Minibinder variants against a PAAR motif-containing protein

The starting design is a 63-residue minibinder modelled on a PAAR motif-containing protein from Burkholderiaceae. All structures and effects on binding here are computed predictions, not measurements.

Target sequence: MAKLMALKGNATTTGGRVQDGEELDLDHGQPYTYHLARASYGRCGQSGPILGTAFTWSVGKTHGVLDGDIVQCACPHGENRVIAQSTFYYNTP

Starting design: SKKVRVRKYSPNGNLVVSAEGDASEVERAFELARLDDHIKREGRRAEIVLIDGDDERVIAIIQ

The predicted pose of the binder on its target:
Amino acid sequence: MAKLMALKGNATTTGGRVQDGEELDLDHGQPYTYHLARASYGRCGQSGPILGTAFTWSVGKTHGVLDGDIVQCACPHGENRVIAQSTFYYNTP
Amino acid sequence: SKKVRVRKYSPNGNLVVSAEGDASEVERAFELARLDDHIKREGRRAEIVLIDGDDERVIAIIQ
């Protein structure tokens, strides 16, 4: 199903933020983020890699991140997912 | 409402992904289609499609 592509600065479900993006690939001035970019946990201050699922859309040297993608983290505050707020939805055929 | 879609194809001609936004984002669609495929530099082909209800029209092909 169609899901928004995610950007640097987008929030996460724990109140964290996506911290990295491809500065040459912008959505209205905000960089698209990518697989293994860092995002924070809102409750514990740690950061971890985003497990991006936009497997066929290139961003930087890897692929893009979609709404709901998991942020991997050792923080004990439960699941942390990206809340994507770009202007484009990703689809696979 | 009207939409714009970017389709990207593998070198074998298979559709591998599409991205879709509001039709007001057509300039952004061109930028997305022209961005280098940094992973492989495969020479992927991209199409930009305007969608108006049931009408679809390819308005650009980028290689």
């Amino acid at each position: 199903m169609a899901k928004l592509m995610a950007l640097k600065g987008n929030a996460t479900t724990t109140g964290g933020r996506v911290q990295d993006g491809e500065e040459l690939d912008l959505d209205h001035g905000q960089p698209y983020t990518y697989h293994l970019a860092r995002a924070s946990y809102g409750r514990c201050g740690q950061s971890g890699p985003i497990l991006g699922t936009a497997f066929t859309w290139s961003v930087g040297k890897t692929h893009g991140v979609l709404d709901g993608d998991i942020v991997q983290c050792a923080c004990p505050h439960g699941e942390n997912r990206v809340i994507a707020q770009s202007t484009f939805y990703y689809n696979t055929p | 409402s009207k939409k714009v879609r970017v389709r990207k194809y593998s070198p074998n001609g298979n559709l591998v992904v599409s991205a879709e936004g509001d039709a007001s984002e057509v300039e952004r669609a061109f930028e997305l289609a022209r961005l280098d495929d940094h992973i492989k530099r495969e020479g992927r082909r991209a199409e930009i499609v305007l969608i108006d209800g049931d009408d679809e029209r390819v308005i650009a092909i980028i290689q």

The binder's second strand pairs with a target strand, with backbone hydrogen bonds from Ser18 to target Asn91 and from Glu20 to target Tyr89. Side chains from its first two strands and first helix gather around target Trp57 and Phe88, while polar contacts reach the target loops bearing Asp25, His28 and Thr56. Each round edits the working design, the best binder so far.

Round 1 is Leu32Phe, in the first helix, where leucine rests against target Tyr32, Trp57 and Phe88. With Leu32Phe introduced, predicted affinity falls sharply. The variant has no reliable placement on the target. Another ring probably crowds this aromatic cluster.

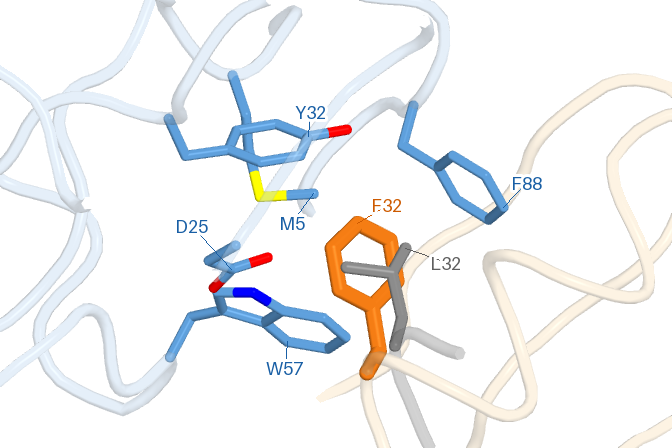
Leu32Phe, with the old side chain gray, the new one orange and target residues, including Tyr32, Trp57 and Phe88, blue. The close-ups each come from a single predicted structure, whose polar contacts are dashed; the text follows the consensus of the predictions, so the two can differ.

Round 2 is Val4Met, at a first-strand valine touching target Phe88. The edit makes predicted binding much weaker. No dependable complex emerges, perhaps because methionine is longer and lacks the branching that suits valine to a strand.

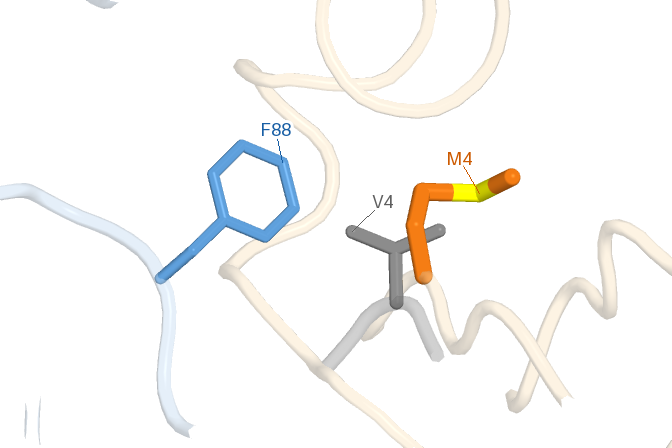
Val4Met beside target Phe88.

Round 3 is Ala19Tyr, at a second-strand alanine lying against target Trp57. Modelled binding after Ala19Tyr is far weaker. The binder's position becomes uncertain, and the rigid ring may be too bulky beside the paired strands.

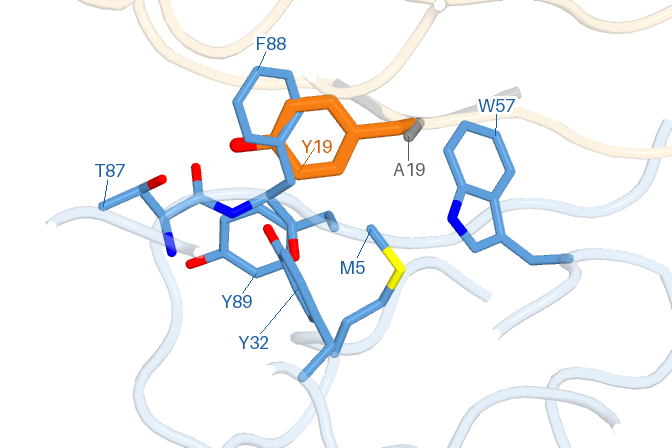
Ala19Tyr overlaid on the earlier pose, near target Met5, Trp57 and Phe88.

Round 4, Ala19Trp, replaces the same alanine next to target Trp57. Judged against the working design, it confers greatly diminished predicted binding. Again there is no trustworthy pose, consistent with too little room for an aromatic ring.

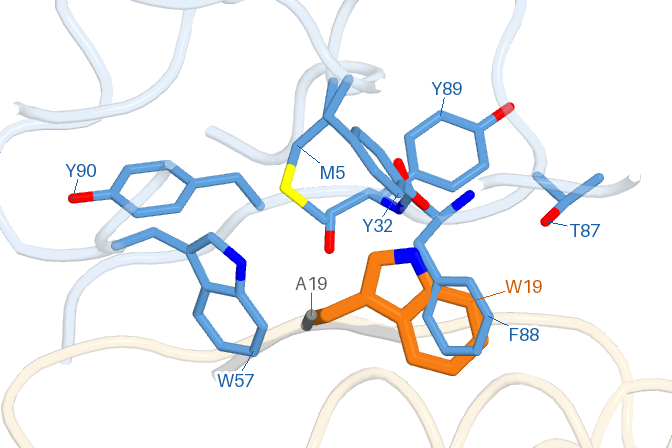
Ala19Trp overlaid on the earlier pose, near target Trp57, Phe88 and Tyr90.

Round 5 pairs Gly21Leu with Leu35Gly. Gly21, in the second strand, grazes target Thr87 and Phe88, and Leu35, in the first helix, leans on target Asp25. Set against the working design, the variant is a weaker predicted binder. Its placement is unresolved. Either crowding at 21 or a helix loosened by glycine could be responsible.

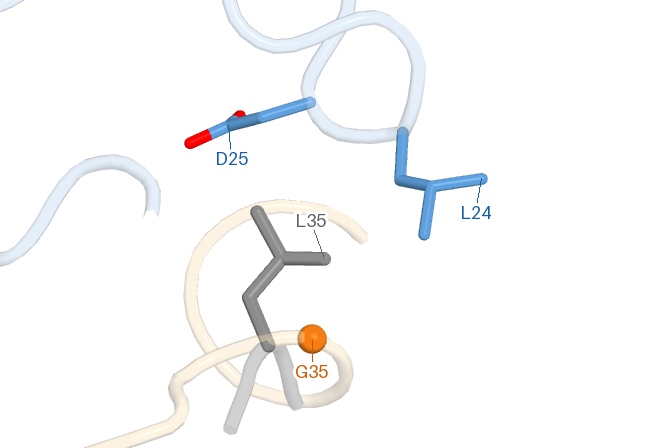
Leu35Gly overlaid on the earlier pose, near target Leu24 and Asp25.

Round 6 is Arg28Gln. This first-helix arginine forms a salt bridge with target Asp25, hydrogen bonds to the backbone of target Leu26, and lies against that leucine and target Phe88. The variant is predicted to be the stronger binder and becomes the working design. Glutamine gives up the salt bridge but keeps the hydrogen bond and the Phe88 contact, so a shorter, neutral side chain may fit this loop more easily.

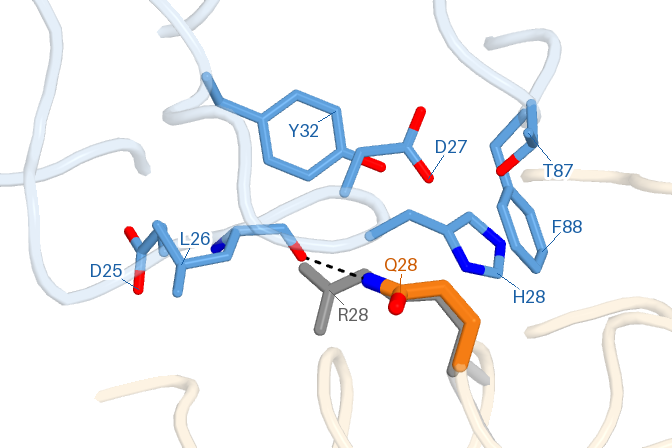
Arg28Gln with target Asp25, Leu26, His28 and Phe88.

Round 7 is Lys8Tyr, at a first-strand lysine lying along target Trp57. With Lys8Tyr introduced, computed affinity drops steeply. The binder cannot be placed with confidence. A slender, positively charged chain may suit the tryptophan's face better than a stiff ring does.

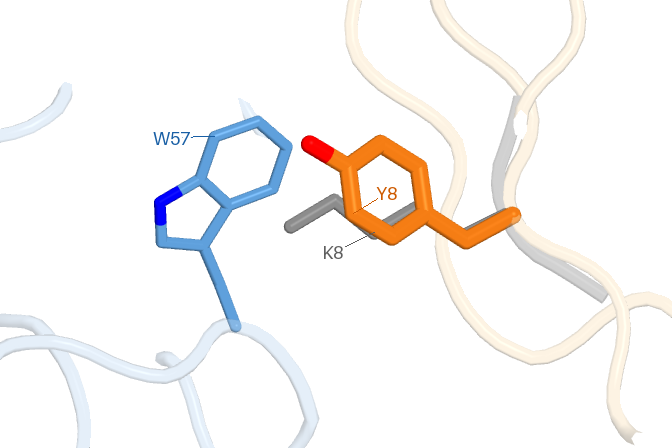
Lys8Tyr overlaid on the earlier pose, near target Trp57.

Round 8 is Glu20Lys, where the binder's backbone pairs with target Tyr89. The edit makes expected binding much weaker. No credible pose remains. Lysine could form the same backbone bond, so that contact does not explain the loss, though the reversed charge may matter.

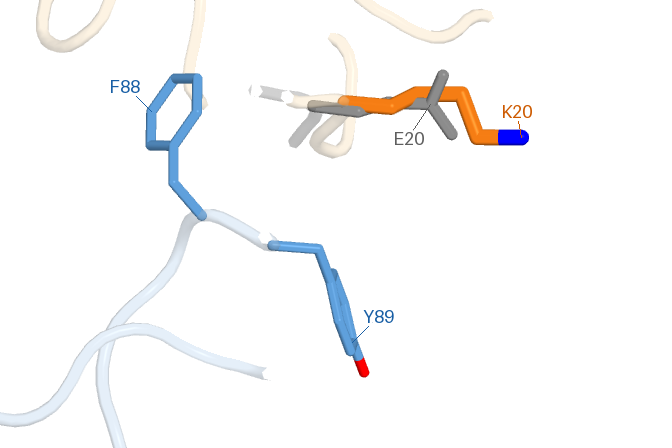
Glu20Lys overlaid on the earlier pose, near target Phe88 and Tyr89.

Round 9 combines Val17Ile, Ala19Ile and Asp36Leu. On the second strand, Val17 touches target Thr56, Trp57 and Tyr90, and Ala19 meets the same tryptophan. Loop residue Asp36 skims target Ser58. Predicted binding after these edits is far weaker. The complex is poorly defined, possibly from two enlarged neighbours on one strand face, but the effects cannot be separated.

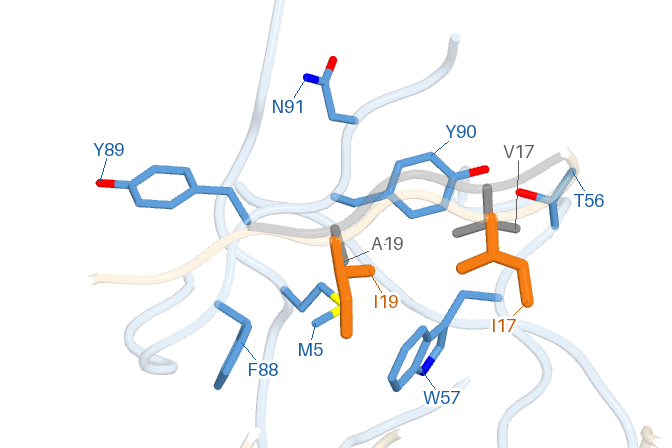
Ala19Ile and Val17Ile with target Met5, Thr56, Trp57 and Tyr90.

Round 10 is Leu35Ala, at a leucine that by now has no consistent target contact. Judged against the working design, it confers improved predicted binding and is kept. Alanine just brushes target Asp25, and binder Arg44 regains a hydrogen bond to the backbone of target Thr56. Trimming unused bulk while preserving the helix may let the binder settle better.

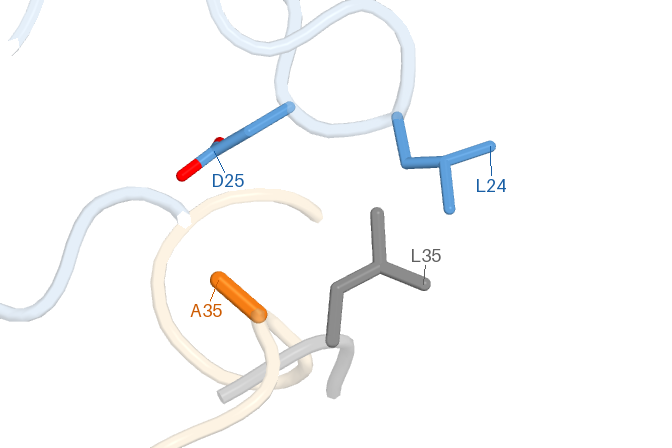
Leu35Ala with target Leu24 and Asp25.

Round 11 is Ala19Leu. The alanine now makes only glancing contact with target Phe88, Tyr89 and Tyr90. Set against the working design, the variant is a stronger binder in the prediction and is carried forward. Leucine reaches target Met5 and Tyr90, apparently filling a hydrophobic space unsuited to the aromatic rings, although those were tried on an earlier design.

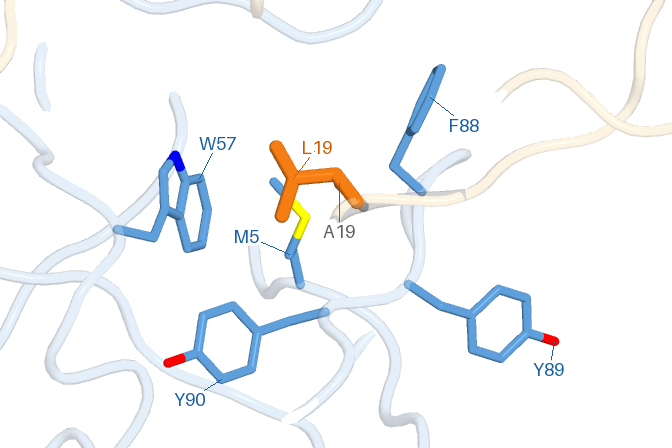
Ala19Leu with target Met5, Trp57, Phe88 and Tyr90.

Round 12 joins Glu20Phe and Glu25Leu. Glu20 pairs with target Tyr89, while loop residue Glu25 hydrogen bonds to target His28 and touches target Thr87 and Phe88. Built from the working design, this variant is predicted to be much the weaker binder. It finds no reliable pose. Leucine cannot keep the side-chain hydrogen bond, but either edit could account for the loss.

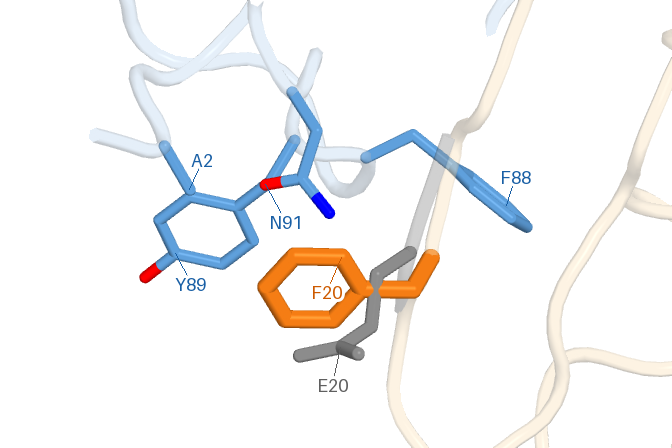
Glu20Phe with target Phe88, Tyr89 and Asn91.

Round 13 brings Leu19Met, Gly21Phe and Leu32Ile. Leu19 contacts target Met5 and Tyr90, Gly21 grazes target Thr87 and Phe88, and Leu32 meets target Tyr32 and Phe88. With these edits introduced, modelled affinity falls a long way. The binding geometry is uncertain. A ring in place of glycine could obstruct the strand pairing, though that edit is not tested alone.

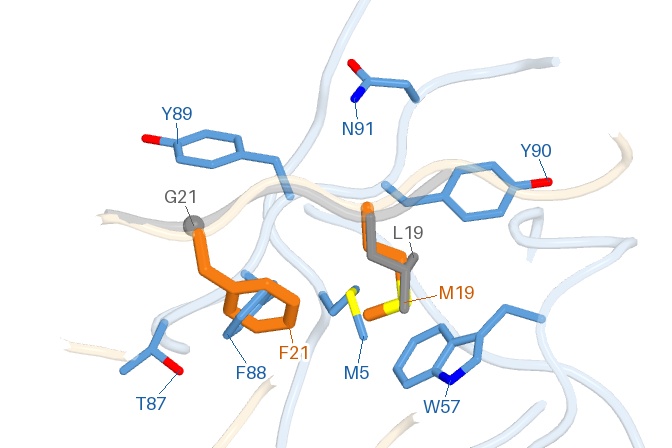
Leu19Met and Gly21Phe overlaid on the earlier pose, near target Met5, Thr87, Phe88 and Tyr90.

Round 14 is Leu32Asp, at the leucine touching target Tyr32 and Phe88. It makes predicted binding much weaker. Aspartate keeps both contacts and hydrogen bonds to the tyrosine, but sits near the like charge of target Asp25. The binder shifts, bringing Leu19 onto target Phe88 while losing hydrogen bonds from Val16 to target Thr56 and Gln28 to target Tyr32, plus Ile39's contact with target Ser58. Repulsion and the cost of burying a charge are likely causes.

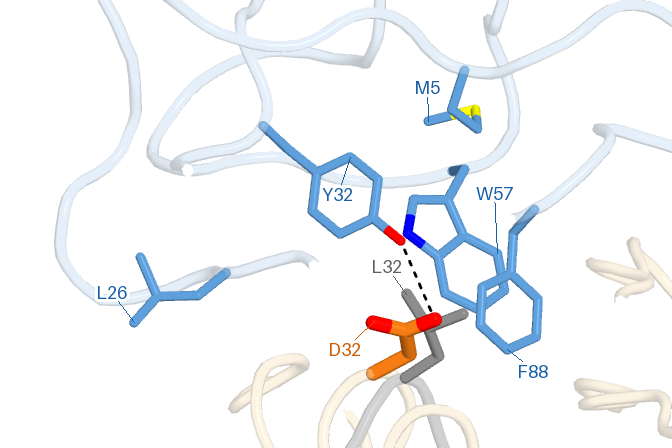
Leu32Asp with target Tyr32, Trp57 and Phe88.

Round 15 is Phe30Ser, at a first-helix residue with no lasting target contact. Computed binding after Phe30Ser is far weaker. Serine makes no lasting contact either, yet the binder shifts, gaining a Val6 contact with target Trp57 and losing the same Val16, Gln28 and Ile39 interactions as in round 14. The phenylalanine may support the binder's own fold.

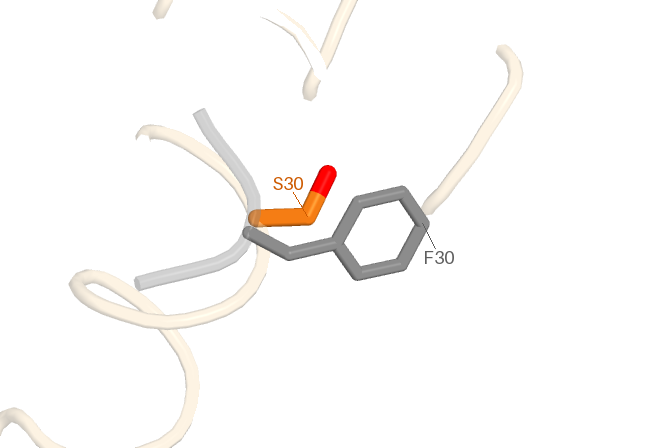
Phe30Ser, with the old binder overlaid on the new pose and no target residue near enough to draw.

Round 16 combines Val17Ser, Glu25Asp and Arg44Tyr. Val17 touches target Thr56, Glu25 hydrogen bonds to target His28, and loop residue Arg44 bonds to the backbone of target Thr56. Judged against the working design, the set confers improved predicted binding, and all three edits are kept. Ser17 hydrogen bonds to target Thr56 and touches target Tyr90, binder Asp25 retains the histidine bond, and Tyr44 has no stable contact. Binder Val6 and Lys8 settle on target Trp57, with Lys8 also bonding to the Thr56 backbone. Meanwhile Val4 leaves target Phe88, and Gln28 loses its bonds to target Leu26 and Tyr32. The gain may reflect this rearrangement, with no single edit creditable.

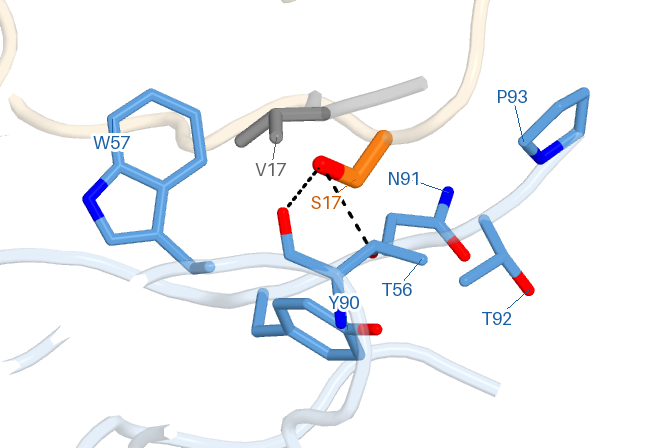
Val17Ser with target Thr56, Trp57 and Tyr90.

Round 17 is Lys8Gly, at the lysine that lies on target Trp57 and bonds to the backbone of target Thr56. Set against the working design, the variant is a far weaker predicted binder. Glycine holds neither contact and the binder adopts a different pose, suggesting that the lysine helps anchor it.

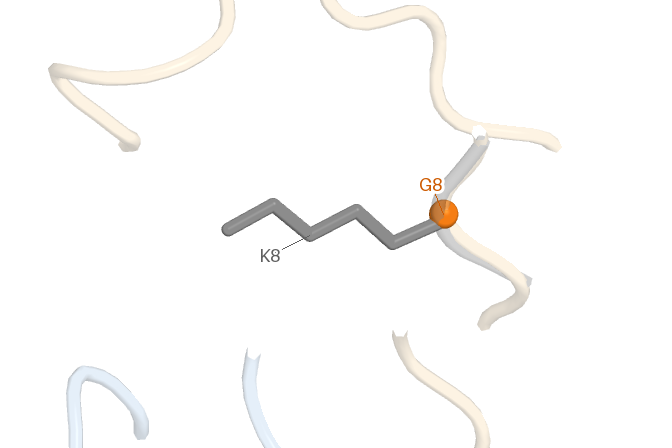
Lys8Gly, with the old binder overlaid on the new pose and no target residue near enough to draw.

Round 18 pairs Ser17Val with Leu32Pro. Ser17 hydrogen bonds to target Thr56, and Leu32 sits among target Tyr32, Trp57 and Phe88. The variant is predicted to be the stronger binder and becomes the working design. The restored valine contacts target Thr56, Trp57 and Tyr90, and proline keeps target Tyr32 and Trp57, while binder Val16 loses its hold on Thr56. Compact nonpolar packing may outweigh the lost hydrogen bonds, although proline usually strains a helix and neither edit is isolated.

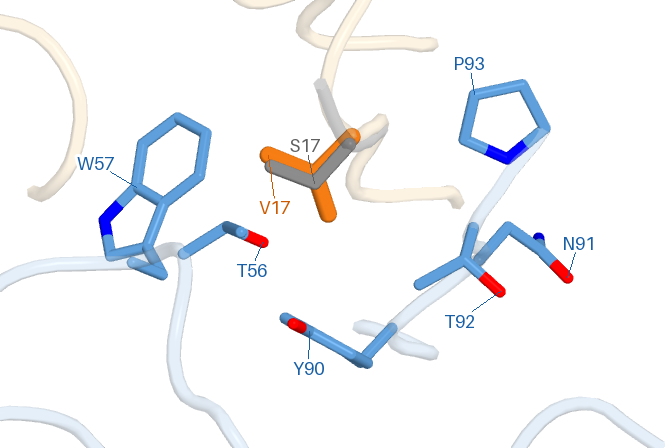
Ser17Val with target Thr56, Trp57 and Tyr90.

Round 19 joins Gly21Val and Gln28Arg. Gly21 lightly touches target Thr87 and Phe88, while Gln28 bonds to the backbone of target His28 and rests on target Phe88. With these edits introduced, predicted affinity falls sharply. No dependable pose results. This fits both the earlier preference for glutamine and a shortage of room at 21, without distinguishing them.

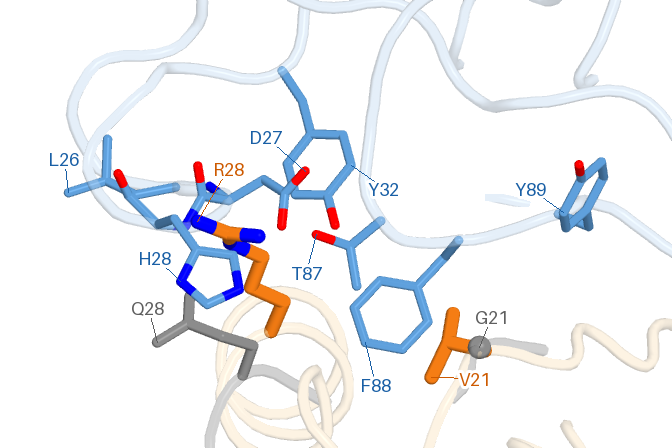
Gln28Arg and Gly21Val overlaid on the earlier pose, near target His28, Thr87 and Phe88.

The best design overall comes from round 18 and is predicted to bind far better than the start. It carries Ala19Leu, Glu25Asp, Arg28Gln, Leu32Pro, Leu35Ala and Arg44Tyr, and its interface is modelled with confidence.

Final design: SKKVRVRKYSPNGNLVVSLEGDASDVEQAFEPARADDHIKREGYRAEIVLIDGDDERVIAIIQ

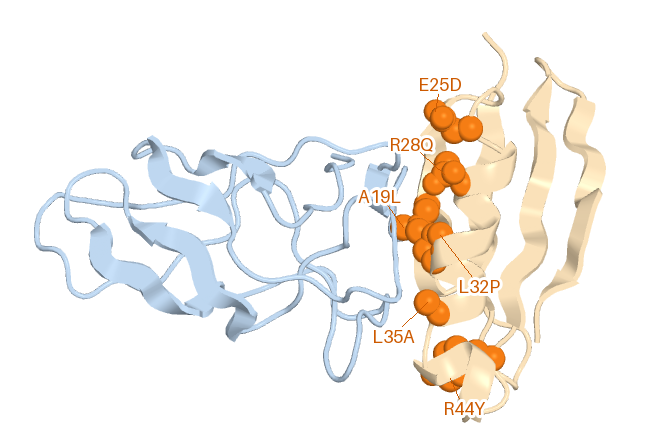
The final complex, with the target pale blue, the binder pale orange and side chains that differ from the start as orange spheres.

The predictions favor a binder that pairs its strand with target Tyr89 and Asn91 and covers the neighbouring hydrophobic surface with modest aliphatic side chains. Leu19 is central, reaching target Met5, Trp57, Phe88 and Tyr90. Val6, Val17 and Pro32 also surround target Trp57, though the support for proline comes from a paired edit. At the rim, the favored design uses Lys8 for target Trp57 and the Thr56 backbone, an acidic residue at 25 and a neutral glutamine at 28 for target His28, and a small alanine at 35. Binder Asp36 and His38 add hydrogen bonds to target Ser58.

The predictions disfavor aromatic rings at binder positions 8, 19 and 32, glycine at 8, methionine at 4, lysine at 20 and a negative charge at 32. They favor keeping Phe30, even though it lies outside the interface, and more tentatively Gly21, which is only ever replaced alongside other edits.